How can a binder grip a surface that mixes greasy side chains with histidines, arginines and exposed backbone? It has to cover the nonpolar patches without leaving polar groups short of partners. That is the challenge on this hydroxyisourate hydrolase from Pseudomonadota, and the binder is a nanobody.

Target sequence: MPGISVHVVDVSRGLPARGMRVEVTRIEPDGTRRRVGGGEIGDGGLLDDGALGRGDGVIAGLYEVELAVGDWFRAQGVDVGQPAFQESIVYRFGHAVPAEHVHLPIKLSPWGVSVWRGH

Starting nanobody, the first lead: QVQLQESGGGLVQAGGSLRLSCTTSGLTFSNSILSWFRQAPGEEREFVGAIGVNGDFTDYADSVKGRFTISRDNAKNTFYLQMNSLKTEDTAVYYCAAFDLELFFDDSDDWYWGQGTQVTVSS

The predicted pose of the binder on its target:
């Protein structure tokens, strides 16, 4: 079923970002924020939220994914400072066609991020 | 075509050691995340550990930290799992897996898998 999936890898070390905290919210037209999913990045680098991946709570609208990058790199033993240059990453995207799945592959390092819509 | 082949599985006594190998072909080995997973009967496949592209960065499941070590030999397109201080709980089919970072964006948002090798730890 169509939904939202997120796949995060740390390209600076060549590892899945296992354990990184992720929140997914929908931004209503009036600016109200509604949490639709989240959790931790799992063993294969995918966000461990099966309900979100199946589309539970997913309607057409404007969304943000927020990644707790700084906390994660510190937990990995990487000295990224406090706050880190990328303490968190917020990526805002539109989901106009609820029947289509949105997959977000995310490559990141302590100092950069790439996000595309994947398939 | 990508191929991964495990070897080195077998029967070993608790407290013993075993080394698994994974030979690969058809992938960008030097730019791949290389990982071991395992699956015990009746359980879901679980992460054992991964080794990154450069700098010998590694990640391990808590259950194996300090006992297992992943290493890679880019010249041989081969990576290894050294398992020490084995416990009966380590009994499983062990799978090697690779995630090719060159293909992450479009075609390979999934792991390439080996066929698995049985490790049995007897008490």
């Amino acid at each position: 079923m169509p939904g939202i999936s997120v796949h995060v890898v740390d390209v600076s070390r060549g590892l899945p970002a296992r354990g990184m905290r992720v929140e997914v919210t929908r931004i209503e037209p009036d600016g109200t924020r509604r949490r639709v999913g989240g959790g931790e990045i799992g063993d294969g680098g995918l966000l461990d939220d099966g309900a979100l991946g199946r589309g539970d709570g997913v309607i057409a609208g404007l969304y943000e994914v927020e990644l707790a990058v700084g906390d994660w790199f510190r937990a990995q033993g990487v000295d990224v400072g406090q706050p880190a240059f990328q303490e968190s990453i917020v990526y805002r995207f539109g989901h106009a066609v609820p029947a289509e799945h949105v997959h977000l592959p995310i490559k990141l390092s302590p100092w950069g991020v790439s996000v595309w819509r994947g398939h | 075509q990508v191929q991964l082949q495990e070897s080195g599985g077998g029967l070993v006594q608790a407290g013993g050691s075993l080394r698994l190998s994974c030979t690969t072909s058809g992938l960008t080995f030097s730019n791949s995340i290389l990982s071991w997973f395992r699956q015990a009967p009746g359980e879901e496949r679980e992460f054992v550990g991964a080794i990154g592209v450069n700098g010998d960065f590694t990640d391990y499941a808590d259950s194996v930290k300090g006992r297992f070590t992943i290493s890679r030999d880019n010249a041989k397109n081969t990576f290894y799992l050294q398992m020490n201080s084995l416990k009966t709980e380590d009994t499983a089919v062990y799978y090697c897996a690779a995630f090719d970072l060159e293909l992450f964006f479009d075609d390979s948002d999934d792991w390439y898998w080996g066929q698995g090798t049985q490790v049995t730890v007897s008490s």

Numbering runs sequentially along each chain, and substitutions always belong to the binder. All structures and all effects of sequence changes are inferred by computation, not measured.

Problem: Would F105G make a stronger or a weaker candidate for binding?

Solution: Stronger, the prediction suggests. In CDR3, F105 rests against target W116, whereas glycine only grazes that region. Binder D109 also loses its nonpolar contact with target H7 and H103. These losses do not explain the gain, though glycine may let the loop settle more comfortably. The variant becomes the current lead.

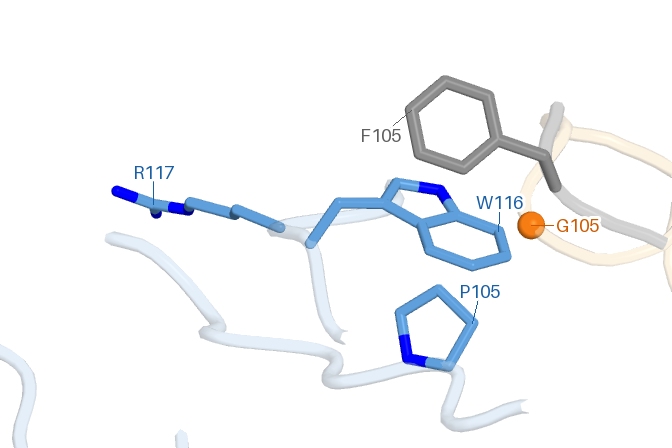
F105G near target P105, W116 and R117, with the old side chain gray, the new one orange and the target blue. In every panel, a dashed line is a polar contact in that particular model; a bond that most other predictions lack is treated as absent in the text.

Problem: Hypothetically, would F57Y make binding worse or better?

Solution: Neither, as modelled. Both rings lie against target R13 from CDR2, and the added hydroxyl brings no evident benefit. The current lead stays.

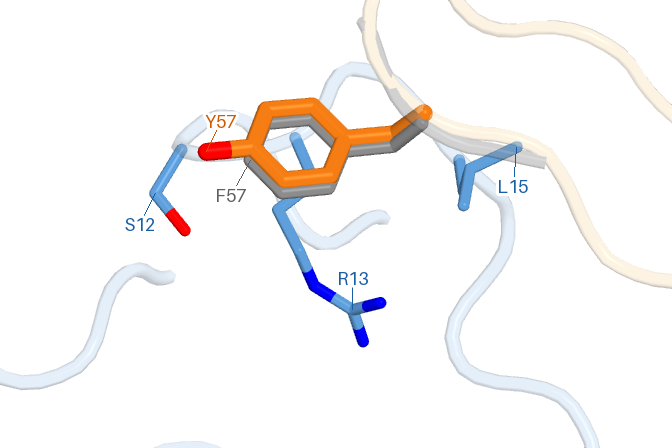
F57Y beside target S12, R13 and L15.

Problem: Does D59E leave affinity intact?

Solution: No, predicted affinity drops sharply. D59 in CDR2 forms a salt bridge with target R18, but the glutamate variant cannot be placed reliably. Since the charge is unchanged, side-chain length probably matters. D59 is kept.

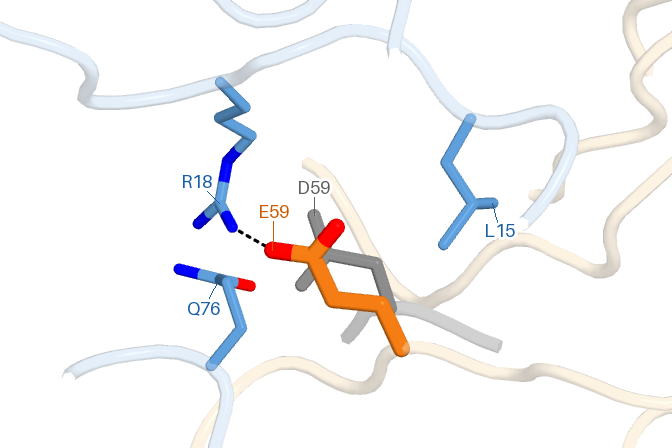
D59E with target L15, R18 and Q76.

Problem: Would G52Q/F99Y/G105E be a stronger or a weaker candidate?

Solution: Weaker, by prediction, and it docks differently. Position 52 in CDR2 leaves the target's R13–L15 stretch to hydrogen-bond with target S109 and touch target W111. Position 99 in CDR3 moves from target H7 to V11 and K107, and both Y99 and the E105 backbone hydrogen-bond to that lysine. New bonds need not mean a better interface, and the set is dropped.

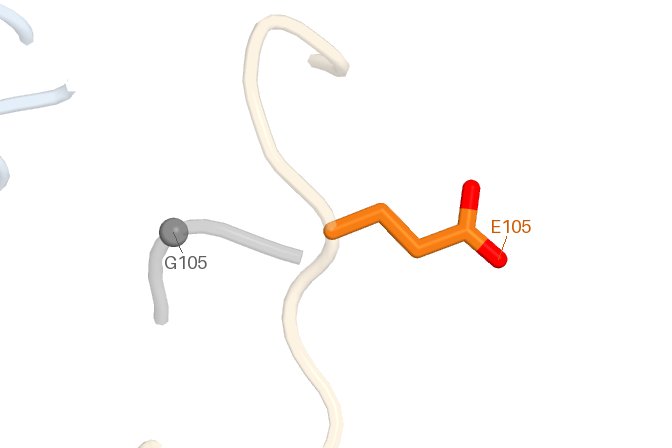
G105E, with the old binder laid onto the new pose and no target residue close enough to draw.

Problem: Would I51N/F104I make binding worse or better?

Solution: Much worse in the model, which finds no dependable arrangement. I51 in CDR2 only brushes target L15, while F104 in CDR3 nestles among target H7, V9, P105, I106, K107 and W116. Losing that ring is a plausible cause, but I51N may contribute. Neither is kept.

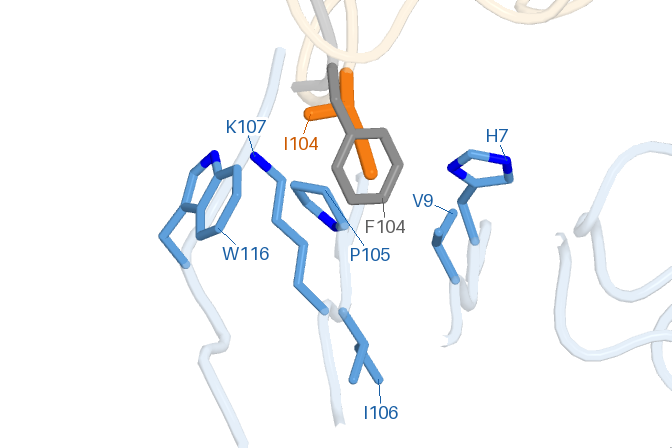
F104I among target H7, V9, P105, I106, K107 and W116.

Problem: Does affinity survive I33N/F104T/G105W?

Solution: No, it is predicted to fall steeply, and the docking becomes uncertain. I33 in CDR1 covers target G14, L15 and P16. This step makes both it and F104 polar while putting bulk back at 105. Any of these could hurt, and the current lead stands.

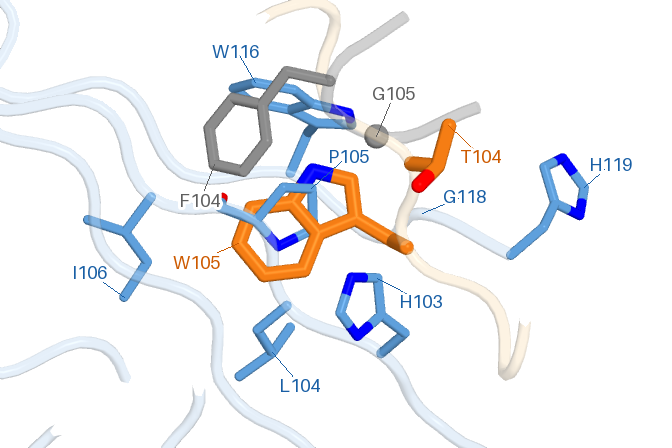
G105W and F104T laid onto the earlier pose, near target H103, P105, I106 and W116.

Problem: Would V53P/S108P be a stronger or a weaker candidate?

Solution: Neither; the computed result is about equal. P53 in CDR2 sits closer against target G14, and P108 in CDR3 gains contact with target H119. Binder F99 replaces L101 against target V9, while framework F37 leaves target D43. The gains and losses may cancel, and the pair is not adopted.

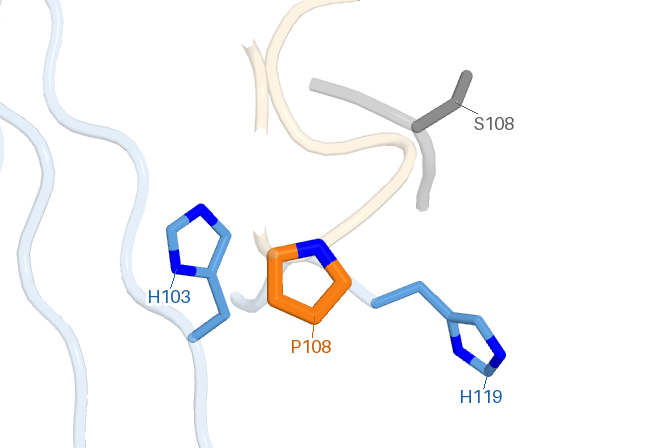
S108P near target H103 and H119, with the old binder laid onto the new pose.

Problem: Hypothetically, would F99L/D107E worsen or improve binding?

Solution: Improve it, the model says. L99 touches target H7 more lightly than phenylalanine does, and E107 in CDR3 gains a backbone hydrogen bond to target H103. Binder L101 leaves target V9, but binder D110 now hydrogen-bonds to H7. The smaller leucine may make room for this, although neither substitution is tested alone. Both enter the current lead.

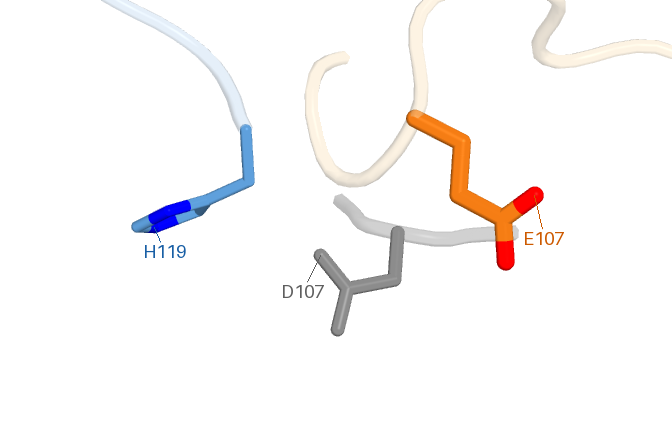
D107E beside target H119.

Problem: Does V53I/D59N/D110E leave affinity intact?

Solution: No, expected affinity is far lower. I53 skims the target much as valine does, and E110 keeps the bond to target H7. Neutral N59 touches target L15 but gives up the R18 salt bridge, and binder Y60 loses its backbone bond to that arginine. Releasing R18 is the likeliest cost, though it is not isolated. The set is discarded.

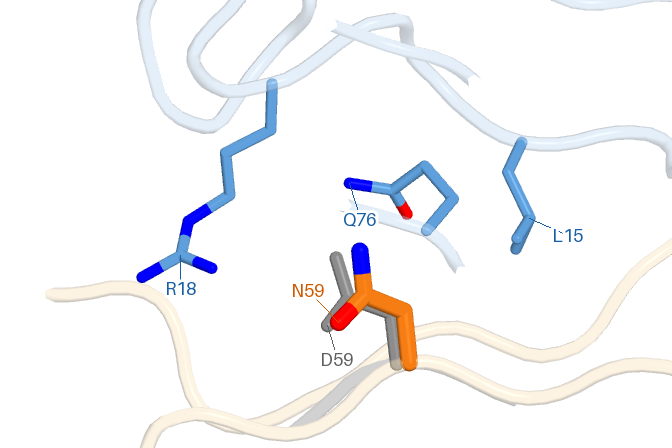
D59N with target L15, R18 and Q76.

Problem: Would F57Q be a stronger or a weaker candidate?

Solution: Far weaker, by prediction. Glutamine still meets target R13, so contact alone does not explain it. Since tyrosine is tolerated, the arginine probably favors a broad aromatic face. F57 stays.

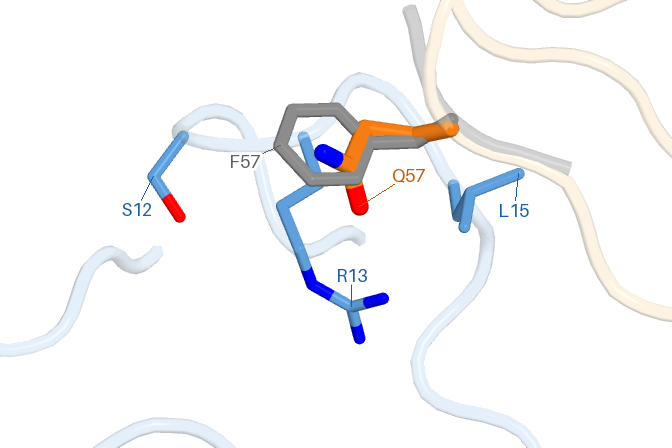
F57Q beside target S12, R13 and L15.

Problem: Would I33T/G52A/F57R make binding worse or better?

Solution: Much worse, as computed, with no trustworthy placement. Threonine offers less nonpolar cover for target G14–P16, alanine adds bulk near target R13–L15, and R57 would bring a like charge toward R13. Their effects cannot be separated, and none is kept.

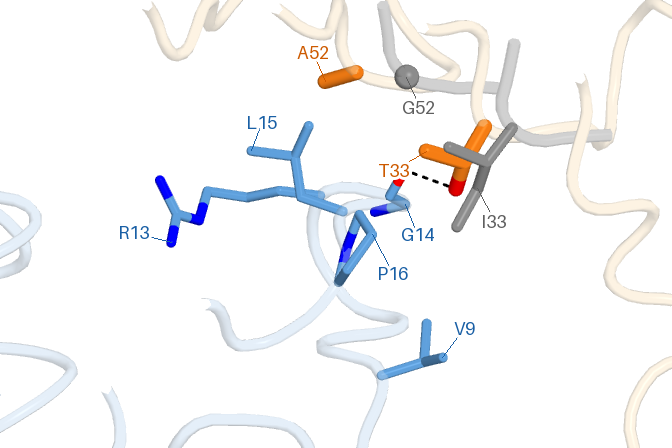
I33T and G52A near target V9, R13, G14, L15 and P16.

Problem: Does F104W preserve affinity?

Solution: No, predicted affinity plunges. Tryptophan keeps the same neighbors and adds a hydrogen bond to target H7. However, binder D110 loses H7, and the backbone bond between binder G105 and target H119 disappears as binder D109 moves against H103 and H119. The larger ring seems to disturb the surrounding loop, so F104 remains.

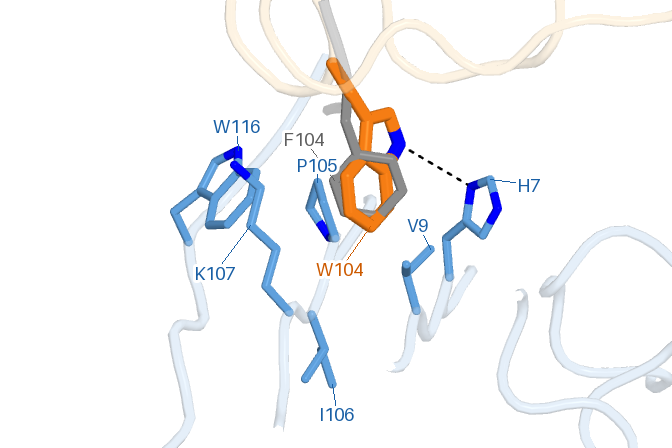
F104W among target H7, V9, P105, I106, K107 and W116.

Problem: Would D110E alone be a stronger or a weaker candidate?

Solution: Weaker, it appears from the model. The longer acid loses steady contact with target H7. Binder L101 regains target V9 and binder E107 forms a backbone bond with target H119, but these apparently do not compensate. The current lead is unchanged.

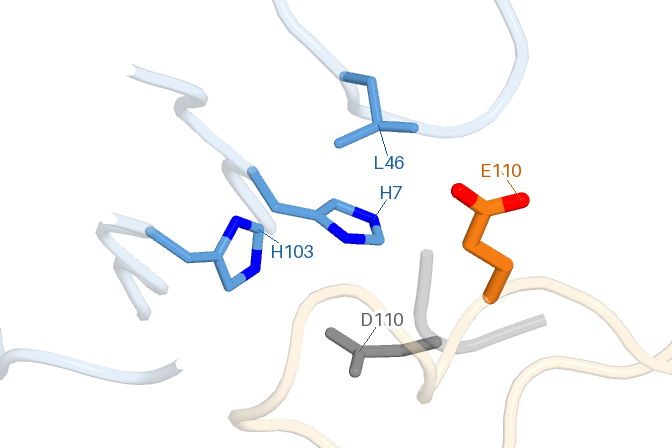
D110E near target H7, L46 and H103.

Problem: Hypothetically, would V53P/E107S/D110E make binding worse or better?

Solution: Better, the prediction indicates. P53 settles against target G14, S107 gives up the backbone bond to target H103, and E110 holds the hydrogen bond to target H7. Since D110E hurts alone, its companions must offset it or change its setting; perhaps removing a nearby acid helps. All three join the current lead.

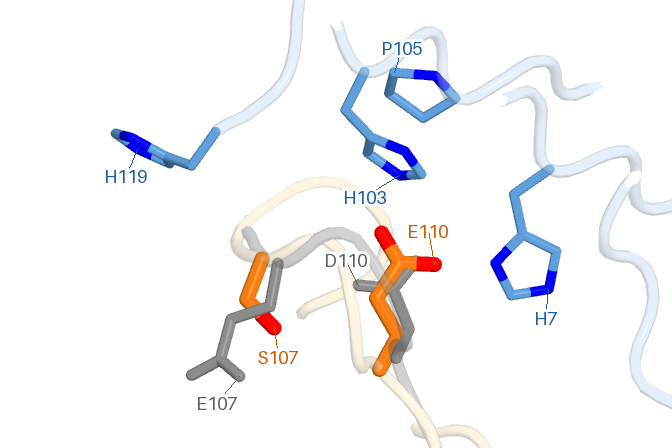
D110E and E107S with target H7, H103, P105 and H119.

Problem: Does F57Y/D106E/S108P leave affinity intact?

Solution: Yes, predicted affinity holds. Y57 keeps target R13 but not L15, position 106 in CDR3 stays at the fringe of target H119, and P108 loses serine's contact with target H103. Those lost contacts seem dispensable, but the current lead stays.

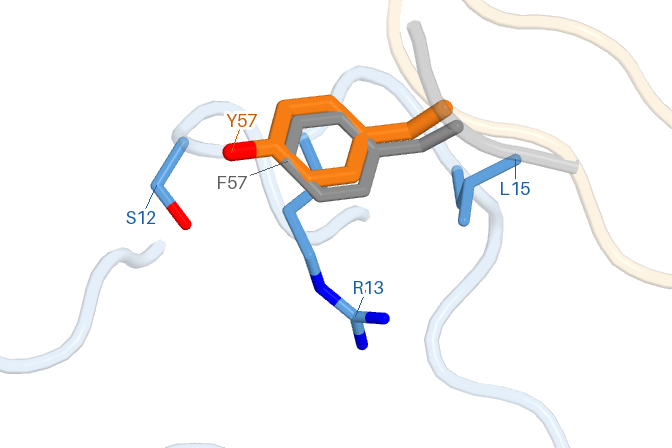
F57Y beside target S12, R13 and L15.

Problem: Would P53R be a stronger or a weaker candidate?

Solution: Weaker, as modelled. Arginine trades proline's fit against target G14 for a hydrogen bond to the backbone of target V11. A flexible, positive side chain near target R13 may cost more than that bond returns. P53 is retained.

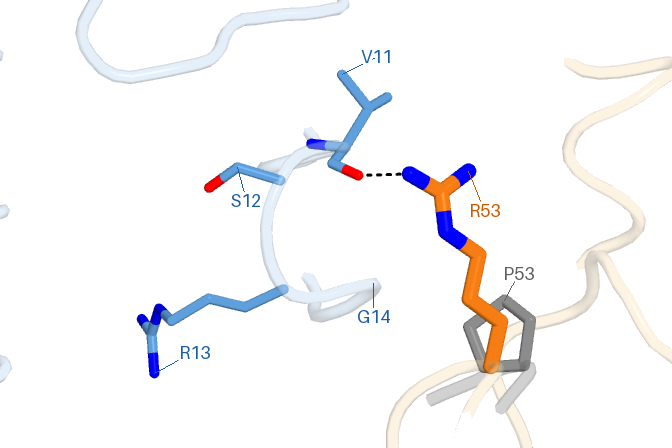
P53R near target V11, S12, R13 and G14.

Problem: Would F57Y alone make the current lead worse or better?

Solution: Neither, by computation. Tyrosine again keeps target R13 while losing L15, which suggests that the ring against the arginine is what counts. F57 stays.

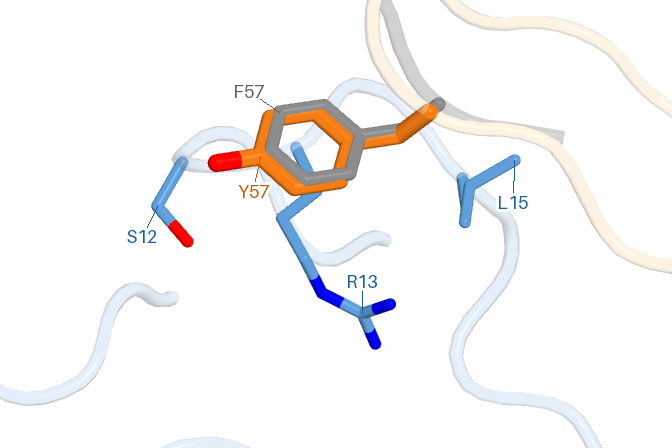
F57Y with target S12, R13 and L15.

Problem: Does F57Y/S108P preserve affinity?

Solution: Yes, expected affinity is about the same. Y57 meets target R13, and here P108 touches target H103 as serine does. The pair offers no advantage and is not adopted.

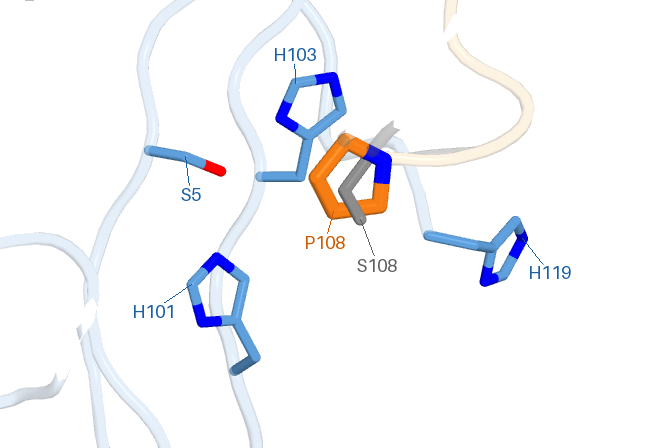
S108P near target S5, H101, H103 and H119.

The best design is therefore the lead from V53P/E107S/D110E. It differs from the start by V53P/F99L/F105G/D107S/D110E and is predicted to bind far better, with a confidently modelled interface.

Final sequence: QVQLQESGGGLVQAGGSLRLSCTTSGLTFSNSILSWFRQAPGEEREFVGAIGPNGDFTDYADSVKGRFTISRDNAKNTFYLQMNSLKTEDTAVYYCAALDLELFGDSSDEWYWGQGTQVTVSS

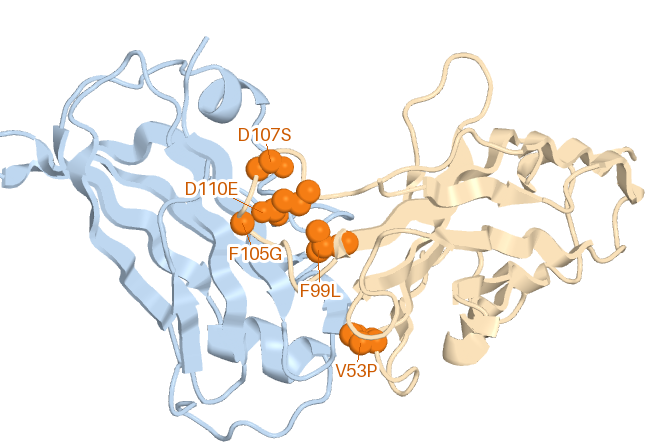
The whole final complex, with the target pale blue, the binder pale orange and side chains that differ from the start as orange spheres.

What does this target want from a binder? The predictions favor phenylalanine at 104 in the patch around target V9, P105 and W116, an aromatic ring at 57 against target R13, and aspartate at 59 paired with target R18. Binder I33 and W111 cover the area around target P16, and framework F47 meets target R18 and D43, though none of these is varied alone.

Around that core, the predictions favor glycine at 105 and, in combination with other substitutions, leucine at 99, proline at 53, serine at 107 and an acid at 110 that reaches target H7. They argue against enlarging 104, lengthening or neutralizing 59, removing the ring at 57, putting arginine at 53, and trading a good fit for an extra hydrogen bond.